# Side-chain requirements of a minibinder against 3-dehydroquinate dehydratase

A helical phenylalanine, flanked by an arginine and a valine-rich strand, marked the binding site on the target, 3-dehydroquinate dehydratase from Pseudomonadota. An 80-residue minibinder lay across this surface with two helices. All structures and binding outcomes described here were computational predictions, and none was measured.

Target sequence: MTRSKRSQKAESPPPPQARILVLHGPNLNLLGESRARADGVLLESFQSNHEGQLIDRVQAAASEGVAFIVINPAAYTHTSVALRDALAAVQIPYVEVHLSNVHAREPFRQHSYFSDRAVGVVCGLGAYGYLAALEFALTRLREHNN

Starting binder sequence: MSEAERRRYERILRHKNLNEATSRDFIAFIDKLIQGAKESGNIDEEYLRRLNALKAANEGHLKEHIRSKEALKREFEAAQ

Predicted complex (target, then binder):
């Protein structure tokens, strides 16, 4: 067999790149798109207005080897025990993001099914909240990749 | 207390330990954002207030992670 640089070693695929999943609830369909960089991390985003689709996506994340989730549950923040339970079952670390400053209205913790299990909460920074959460996730995953 | 129950406890405890450590790392990350904002040439005081409020909120979440872990330990020890 003639060898080329990549195929000349009959190489198996490299180990799965570190994967970050960004989940967007209702009305958030464009904010996290296309933030992936070619630096050893695969970034995927998923938006749905439908609770069941978000749950299914979380369940799939476990089998896909997703290492970190950034989630803005939007309207489901205060209502979705089912999405909370899906996140608890897959035990993937996640940061909860909100565009508005929910912390100014105390007590947001009684109104979120996600904050008590999140490794961090970001709110009141608008779209920058996603970037901050992604920067944290990328930094953490690079420490484990190396 | 069965071997299966002990293994479940150990899995849950490992995840709580990881969540606590990651929450500490996230608070340290917020501290870096605060420090960077203070060192900028044009200090945005509202941004700093929001970052400090965010740090305080996440410190509260860390305390909840710690309480949850300690409650689990007490429940397991009581069941021994």
């Amino acid at each position: 067999m003639t060898r080329s640089k990549r195929s000349q070693k009959a190489e198996s695929p490299p180990p799965p790149q570190a994967r970050i999943l960004v989940l967007h609830g209702p009305n958030l369909n464009l904010l996290g798109e296309s933030r992936a960089r070619a630096d050893g991390v695969l970034l995927e985003s998923f938006q749905s207005n439908h609770e069941g689709q978000l749950i299914d996506r979380v369940q799939a994340a476990a089998s896909e080897g997703v290492a970190f989730i950034v989630i803005n549950p939007a309207a489901y923040t205060h209502t979705s025990v089912a999405l909370r339970d899906a996140l608890a079952a897959v035990q993937i670390p996640y940061v909860e993001v909100h565009l508005s400053n929910v912390h100014a209205r105390e007590p947001f913790r009684q109104h979120s099914y996600f904050s008590d299990r999140a490794v961090g909460v970001v709110c009141g920074l608008g779209a920058y909240g996603y970037l901050a959460a992604l920067e944290f996730a990328l930094t953490r995953l690079r420490e484990h990749n190396n | 207390m069965s071997e299966a129950e002990r293994r479940r406890y150990e899995r849950i405890l490992r995840h709580k330990n990881l969540n606590e450590a990651t929450s500490r790392d996230f608070i340290a990350f917020i501290d870096k954002l605060i420090q960077g904002a203070k060192e900028s040439g044009n200090i945005d005081e509202e941004y700093l207030r929001r970052l400090n409020a965010l740090k305080a909120a996440n410190e509260g979440h860390l305390k909840e992670h710690i309480r949850s872990k300690e409650a689990l330990k007490r429940e397991f020890e009581a069941a021994q």

Binder helix 1 covered that phenylalanine, Phe136, while helix 2 followed the target segment from Ser115 to Leu125. Each mutant carried substitutions in the binder and was compared with its parent, the best design up to that point, called the current lead.

## Helix 1 from the Gln91 loop to Phe136 of the target

H15F replaced a binder histidine that hydrogen-bonded to target Gln91. The substitution was computed to be highly favorable, and the mutant became the current lead. Phe15 lay against target Gln91, Ile92 and Pro93, and binder Asn19 gained contact with target Val119. Covering the nonpolar parts of this loop was probably worth more than the hydrogen bond, for which water could compete.

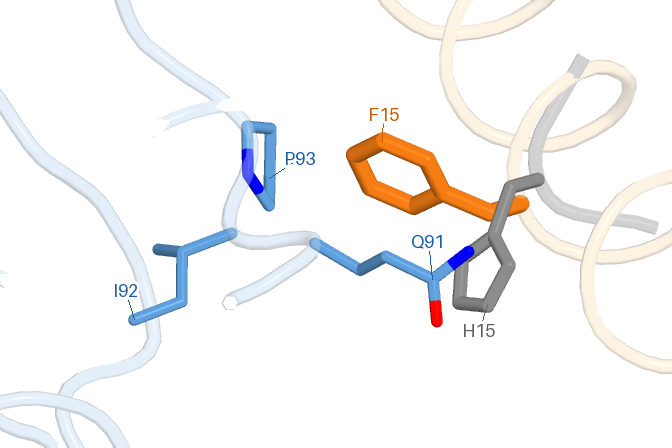
H15F beside target Gln91, Ile92 and Pro93, with the old side chain in gray, the new one in orange and target residues in blue. Dashes in these pictures mark polar contacts in a single prediction; the description keeps to bonds found in a majority of the models.

F26S+F29L changed two rings on helix 1: Phe26 rested on target Val95, Gly120, Val122 and Phe136, and Phe29 on target Ala132, Glu135 and Phe136. Predicted affinity was far lower. The binder could not be placed reliably, plausibly because smaller side chains left this hydrophobic surface poorly covered, although the two effects could not be separated.

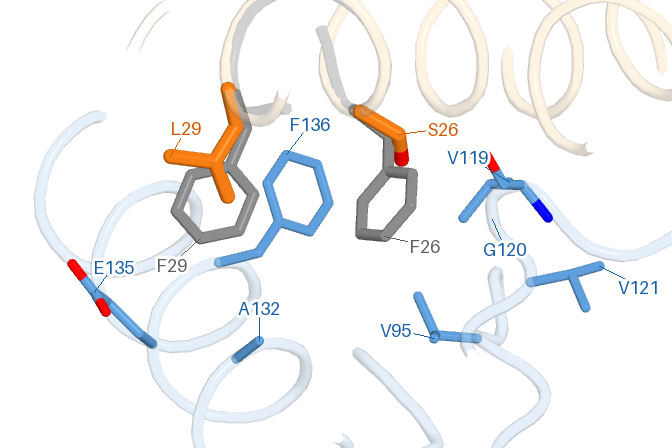
F26S+F29L superimposed on the earlier design's pose, near target Val95, Gly120, Ala132, Glu135 and Phe136.

F15L+F26T exchanged the ring on the target's Gln91 loop for leucine and the ring between target Val122 and Phe136 for threonine. This mutant came out far behind in the prediction, with no dependable binding arrangement. A short, partly polar threonine seemed a poor substitute for phenylalanine, but the change at position 15 may also have contributed.

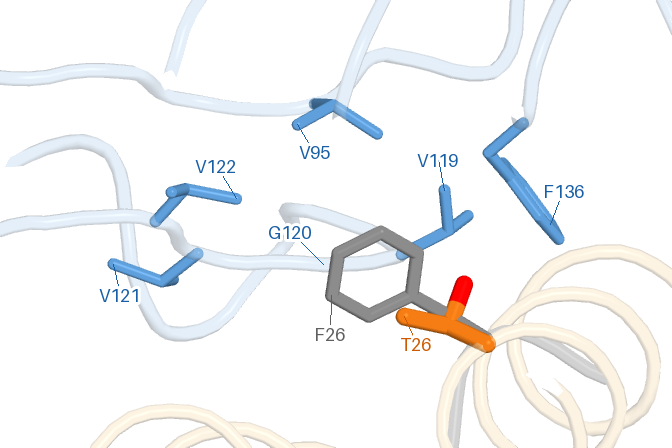
F26T overlaid on the earlier design's pose, among target Val95, Gly120, Val122 and Phe136.

T22I altered a helix 1 threonine that touched target Val119, Phe136 and Arg140 and hydrogen-bonded to the arginine. It was predicted to be harmless but brought no clear gain, and it was not kept. Ile22 retained those neighbors and reached target Phe68 and Pro93, so added nonpolar contact may have offset the lost hydrogen bond.

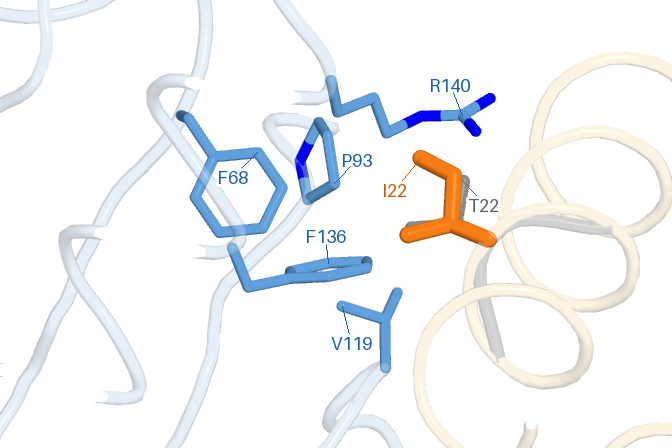
T22I with target Phe68, Pro93, Val119, Phe136 and Arg140.

## Along the target segment from Ser115 to Leu125

R50A+H61Q changed two residues on helix 2. Arg50 hydrogen-bonded to the backbone of target Gly124 and leaned on Leu125, while His61 bonded to the backbone of target Ser115 and also touched Val121. The pair was computed to be strongly unfavorable, and the binder's position became uncertain. Loss of either backbone bond could have been responsible.

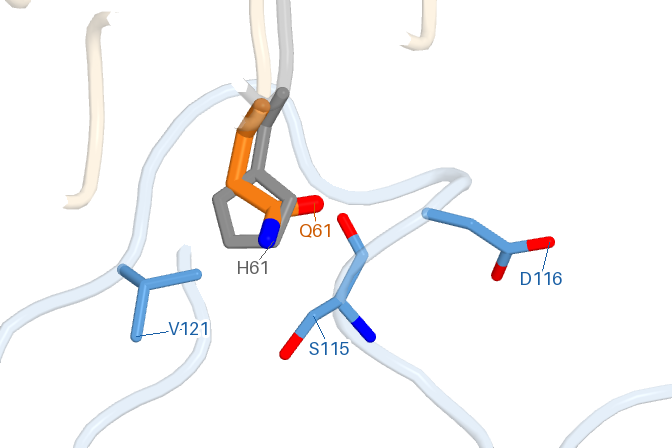
H61Q near target Ser115, Asp116 and Val121.

H61V put a small nonpolar side chain in place of the same histidine, removing its bond to target Ser115. Predicted affinity was higher, and the current lead now carried H15F+H61V. Val61 only grazed target Ser115, Ala118 and Val121, so new contacts did not explain the gain. The histidine's bond may not have repaid the cost of stripping water from its ring.

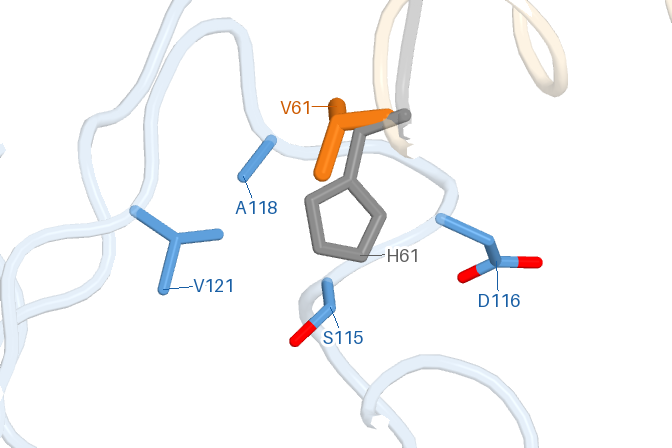
H61V beside target Ser115, Asp116, Ala118 and Val121.

N19Y enlarged the helix 1 asparagine that sat against target Val119. In the prediction, the mutant fell far behind the current lead. No trustworthy complex emerged, perhaps because tyrosine was too bulky for a position one helical turn from binder Phe15.

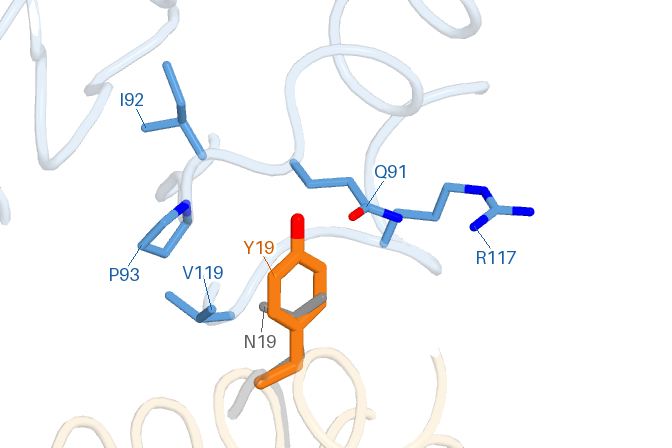
N19Y with target Gln91, Ile92, Pro93, Arg117 and Val119.

F26L kept position 26 hydrophobic while removing the ring that met target Val95, Gly120, Val122 and Phe136. This single substitution was predicted to be very harmful and left the binding mode unresolved. Because glycine has no side chain, target Gly120 probably offered a flat floor that a ring covered better than a branched leucine.

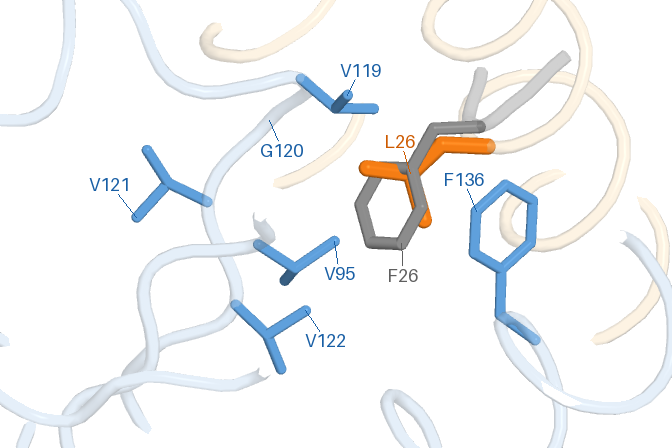
F26L among target Val95, Gly120, Val122 and Phe136.

F26L+Y47M combined that substitution with a change to Tyr47 on helix 2, which lay against target Leu125 and Tyr128. Predicted affinity was lower than for the current lead, though the drop was smaller than with F26L alone. Leu26 touched target Val119, Gly120 and Phe136 but missed Val95 and Val122, and Met47 only brushed target Leu125.

Elsewhere, binder Asn19 and Ser23 traded their packing against target Val119 for hydrogen bonds to the backbones of target Arg117 and Val119, respectively. Binder Leu51 met target Leu125, and binder Glu64 no longer held its charge close to target Asp116. These adjustments may have softened the loss, but how Y47M would produce them was unclear.

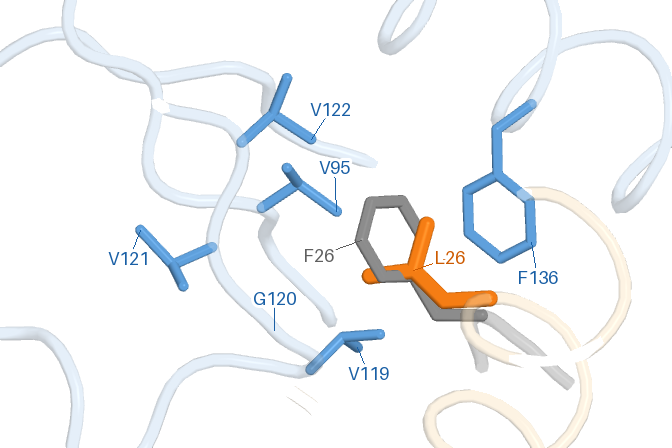
F26L in the double mutant, with target Val95, Val119, Gly120, Val122 and Phe136.

H65F replaced a helix 2 histidine that rested on target Arg117 and hydrogen-bonded to the backbone of Ala118. The change was computed to be highly unfavorable, and no reliable placement was found. Phenylalanine could not supply that hydrogen bond, which likely mattered more here than the one surrendered by the same exchange at position 15.

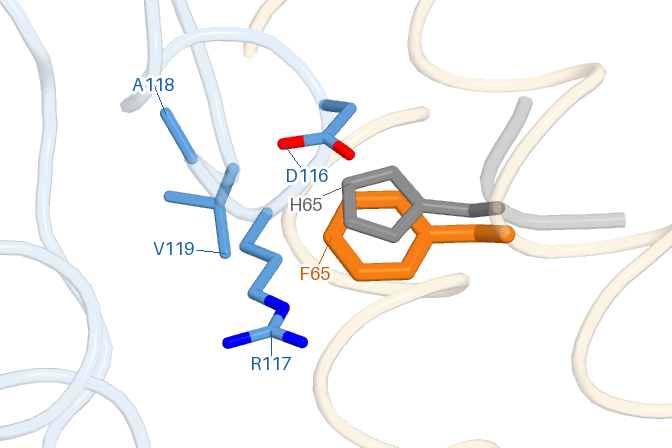
H65F near target Asp116, Arg117, Ala118 and Val119.

## The surface around target Phe136

R11T+T22W altered binder Arg11, which skimmed target Gln91, and Thr22, which sat among target Val119, Phe136 and Arg140. The mutant came out far behind in the prediction. Thr11 made no consistent contact, while Trp22 added target Phe68 and Pro93 but lacked the bond to Arg140. Binder Phe15 lost target Ile92, and binder Asn19 and Ser23 both lost target Val119. Since isoleucine had been tolerated at position 22, the larger indole may have wedged the helix away, although R11T was not tested alone.

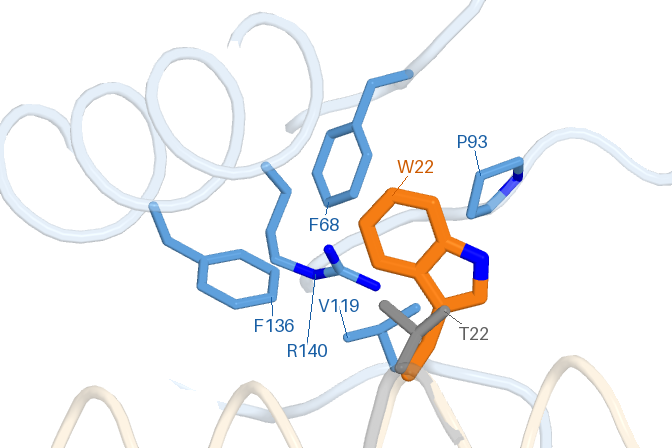
T22W with target Phe68, Pro93, Val119, Phe136 and Arg140.

F26Y added a hydroxyl to the ring seated among target Val95, Gly120, Val122 and Phe136. Predicted affinity was much lower, and the complex was poorly defined. The hydroxyl presumably found neither room nor a polar partner, suggesting that an aromatic ring alone was not sufficient.

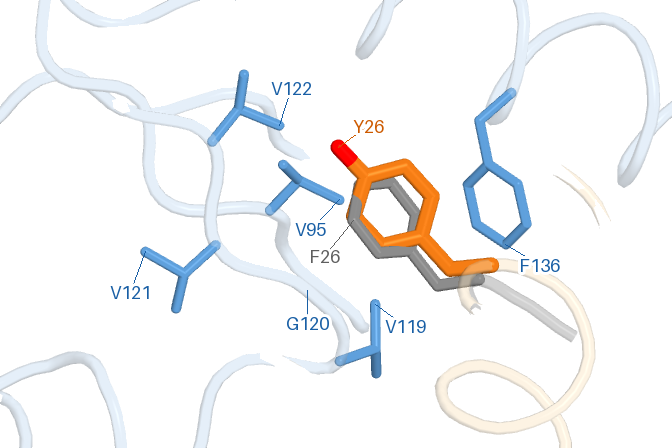
F26Y placed on the earlier design's pose, with target Val95, Gly120, Val122 and Phe136.

## The target's valine-rich strand and flanking loops

L54E+E64R changed two helix 2 residues: Leu54 covered target Val122, and Glu64 touched the similarly charged target Asp116. Together they were predicted to be very harmful, and the binder had no convincing position. Placing a carboxylate against valine may have outweighed any benefit of reversing the charge at position 64, but neither substitution was isolated.

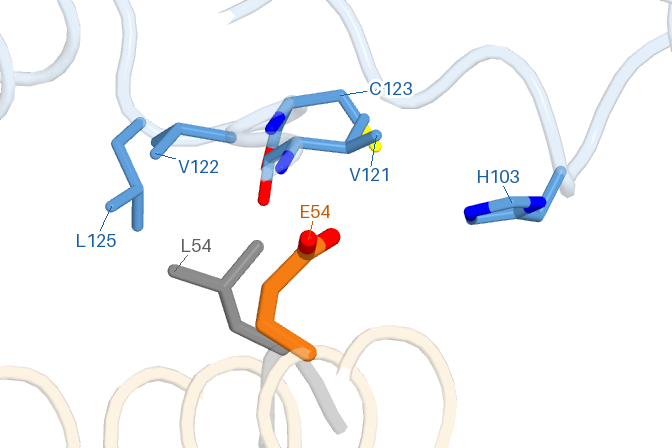
L54E near target His103, Val121, Val122, Cys123 and Leu125.

R11H+S23M replaced the helix 1 arginine at the edge of target Gln91 and the serine against target Val119. This combination was computed to be unfavorable. His11 still grazed Gln91, Met23 still met Val119, and binder Leu51 gained target Leu125. However, binder Phe15 lost target Ile92, and binder Glu64 parted from target Asp116. The longer methionine may have shifted the binder, though the contacts gave no clear cause.

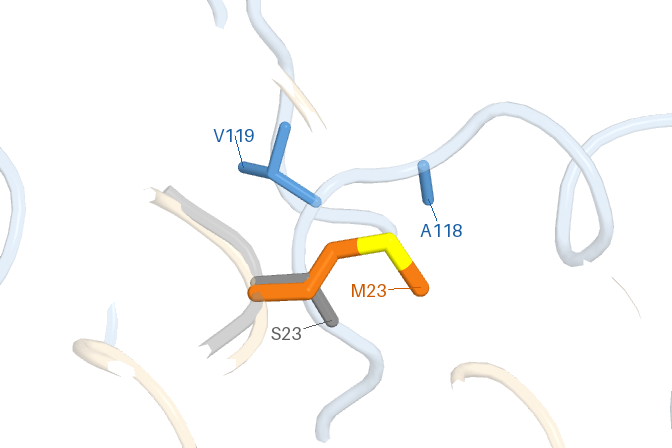
S23M beside target Ala118 and Val119.

R50L substituted the arginine that bonded to the backbone of target Gly124 and lay along Leu125. The prediction put this mutant far behind, without a credible docked arrangement. Leucine, like the alanine tried earlier, had no side-chain hydrogen-bond donor, so the arginine's reach and polar tip probably mattered.

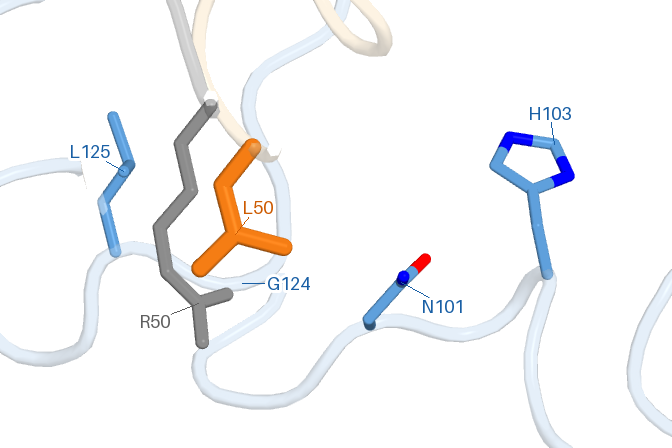
R50L with target Asn101, His103, Gly124 and Leu125.

## Positions facing target Arg140 and Phe108

T22I+A57L changed the threonine bonded to target Arg140 and a helix 2 alanine in faint contact with target Phe108. The pair was predicted to be helpful and was carried into the current lead. Ile22 contacted target Pro93, Val119, Phe136 and Arg140, while Leu57 reached target Val121. T22I alone had been neutral in an earlier lead, which pointed to the leucine's new packing as the likelier source of the gain, although a joint effect remained possible.

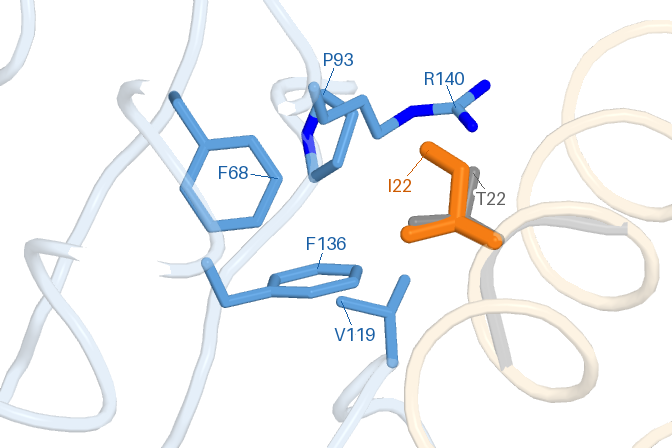
T22I in the double mutant, with target Phe68, Pro93, Val119, Phe136 and Arg140.

D25L replaced a helix 1 aspartate that touched target Phe136 and formed a salt bridge with Arg140. Predicted affinity was far lower, and the binder's orientation could not be established. Losing the charge pair was the likely cause, particularly as binder position 22 no longer hydrogen-bonded to that arginine.

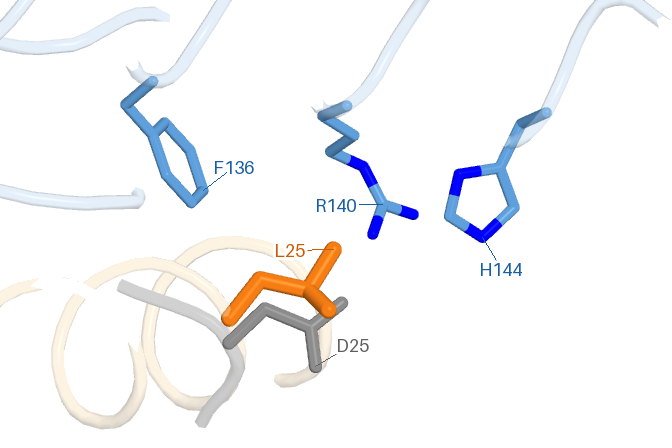
D25L overlaid on the earlier design's pose, near target Phe136, Arg140 and His144.

## The whole interface

The best design overall carried H15F+T22I+A57L+H61V. It came out far ahead of the starting binder in the prediction, with a confidently modelled interface.

Final binder sequence: MSEAERRRYERILRFKNLNEAISRDFIAFIDKLIQGAKESGNIDEEYLRRLNALKALNEGVLKEHIRSKEALKREFEAAQ

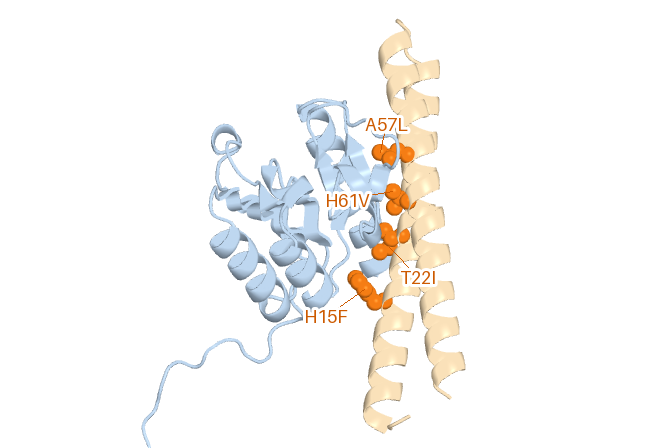
The final complex, with the target in pale blue, the binder in pale orange and side chains that differ from the start as orange spheres.

The predictions favored a closely fitted hydrophobic center built on binder Phe26, between the target's strand and Phe136. Every mutant that replaced this ring fell behind. Around it, they favored phenylalanine at binder position 15, threonine or isoleucine at 22, probably leucine at 57, and valine over histidine at 61. Binder Phe29, Tyr47 and Leu54 added nonpolar coverage, although each was changed only in combination.

They also favored keeping specific polar partners on the binder: Asp25 for target Arg140, and Arg50 and His65 for the target backbone at Gly124 and Ala118. Binder Asn58 bonded to the backbone of target Val121 but was never varied. The changes to avoid, according to the predictions, were nonpolar replacements at binder positions 25, 50 and 65, a smaller or hydroxyl-bearing residue at 26, and a bulky ring at 19. Paired substitutions argued more tentatively against tryptophan at 22, methionine at 23 and a negative charge at 54.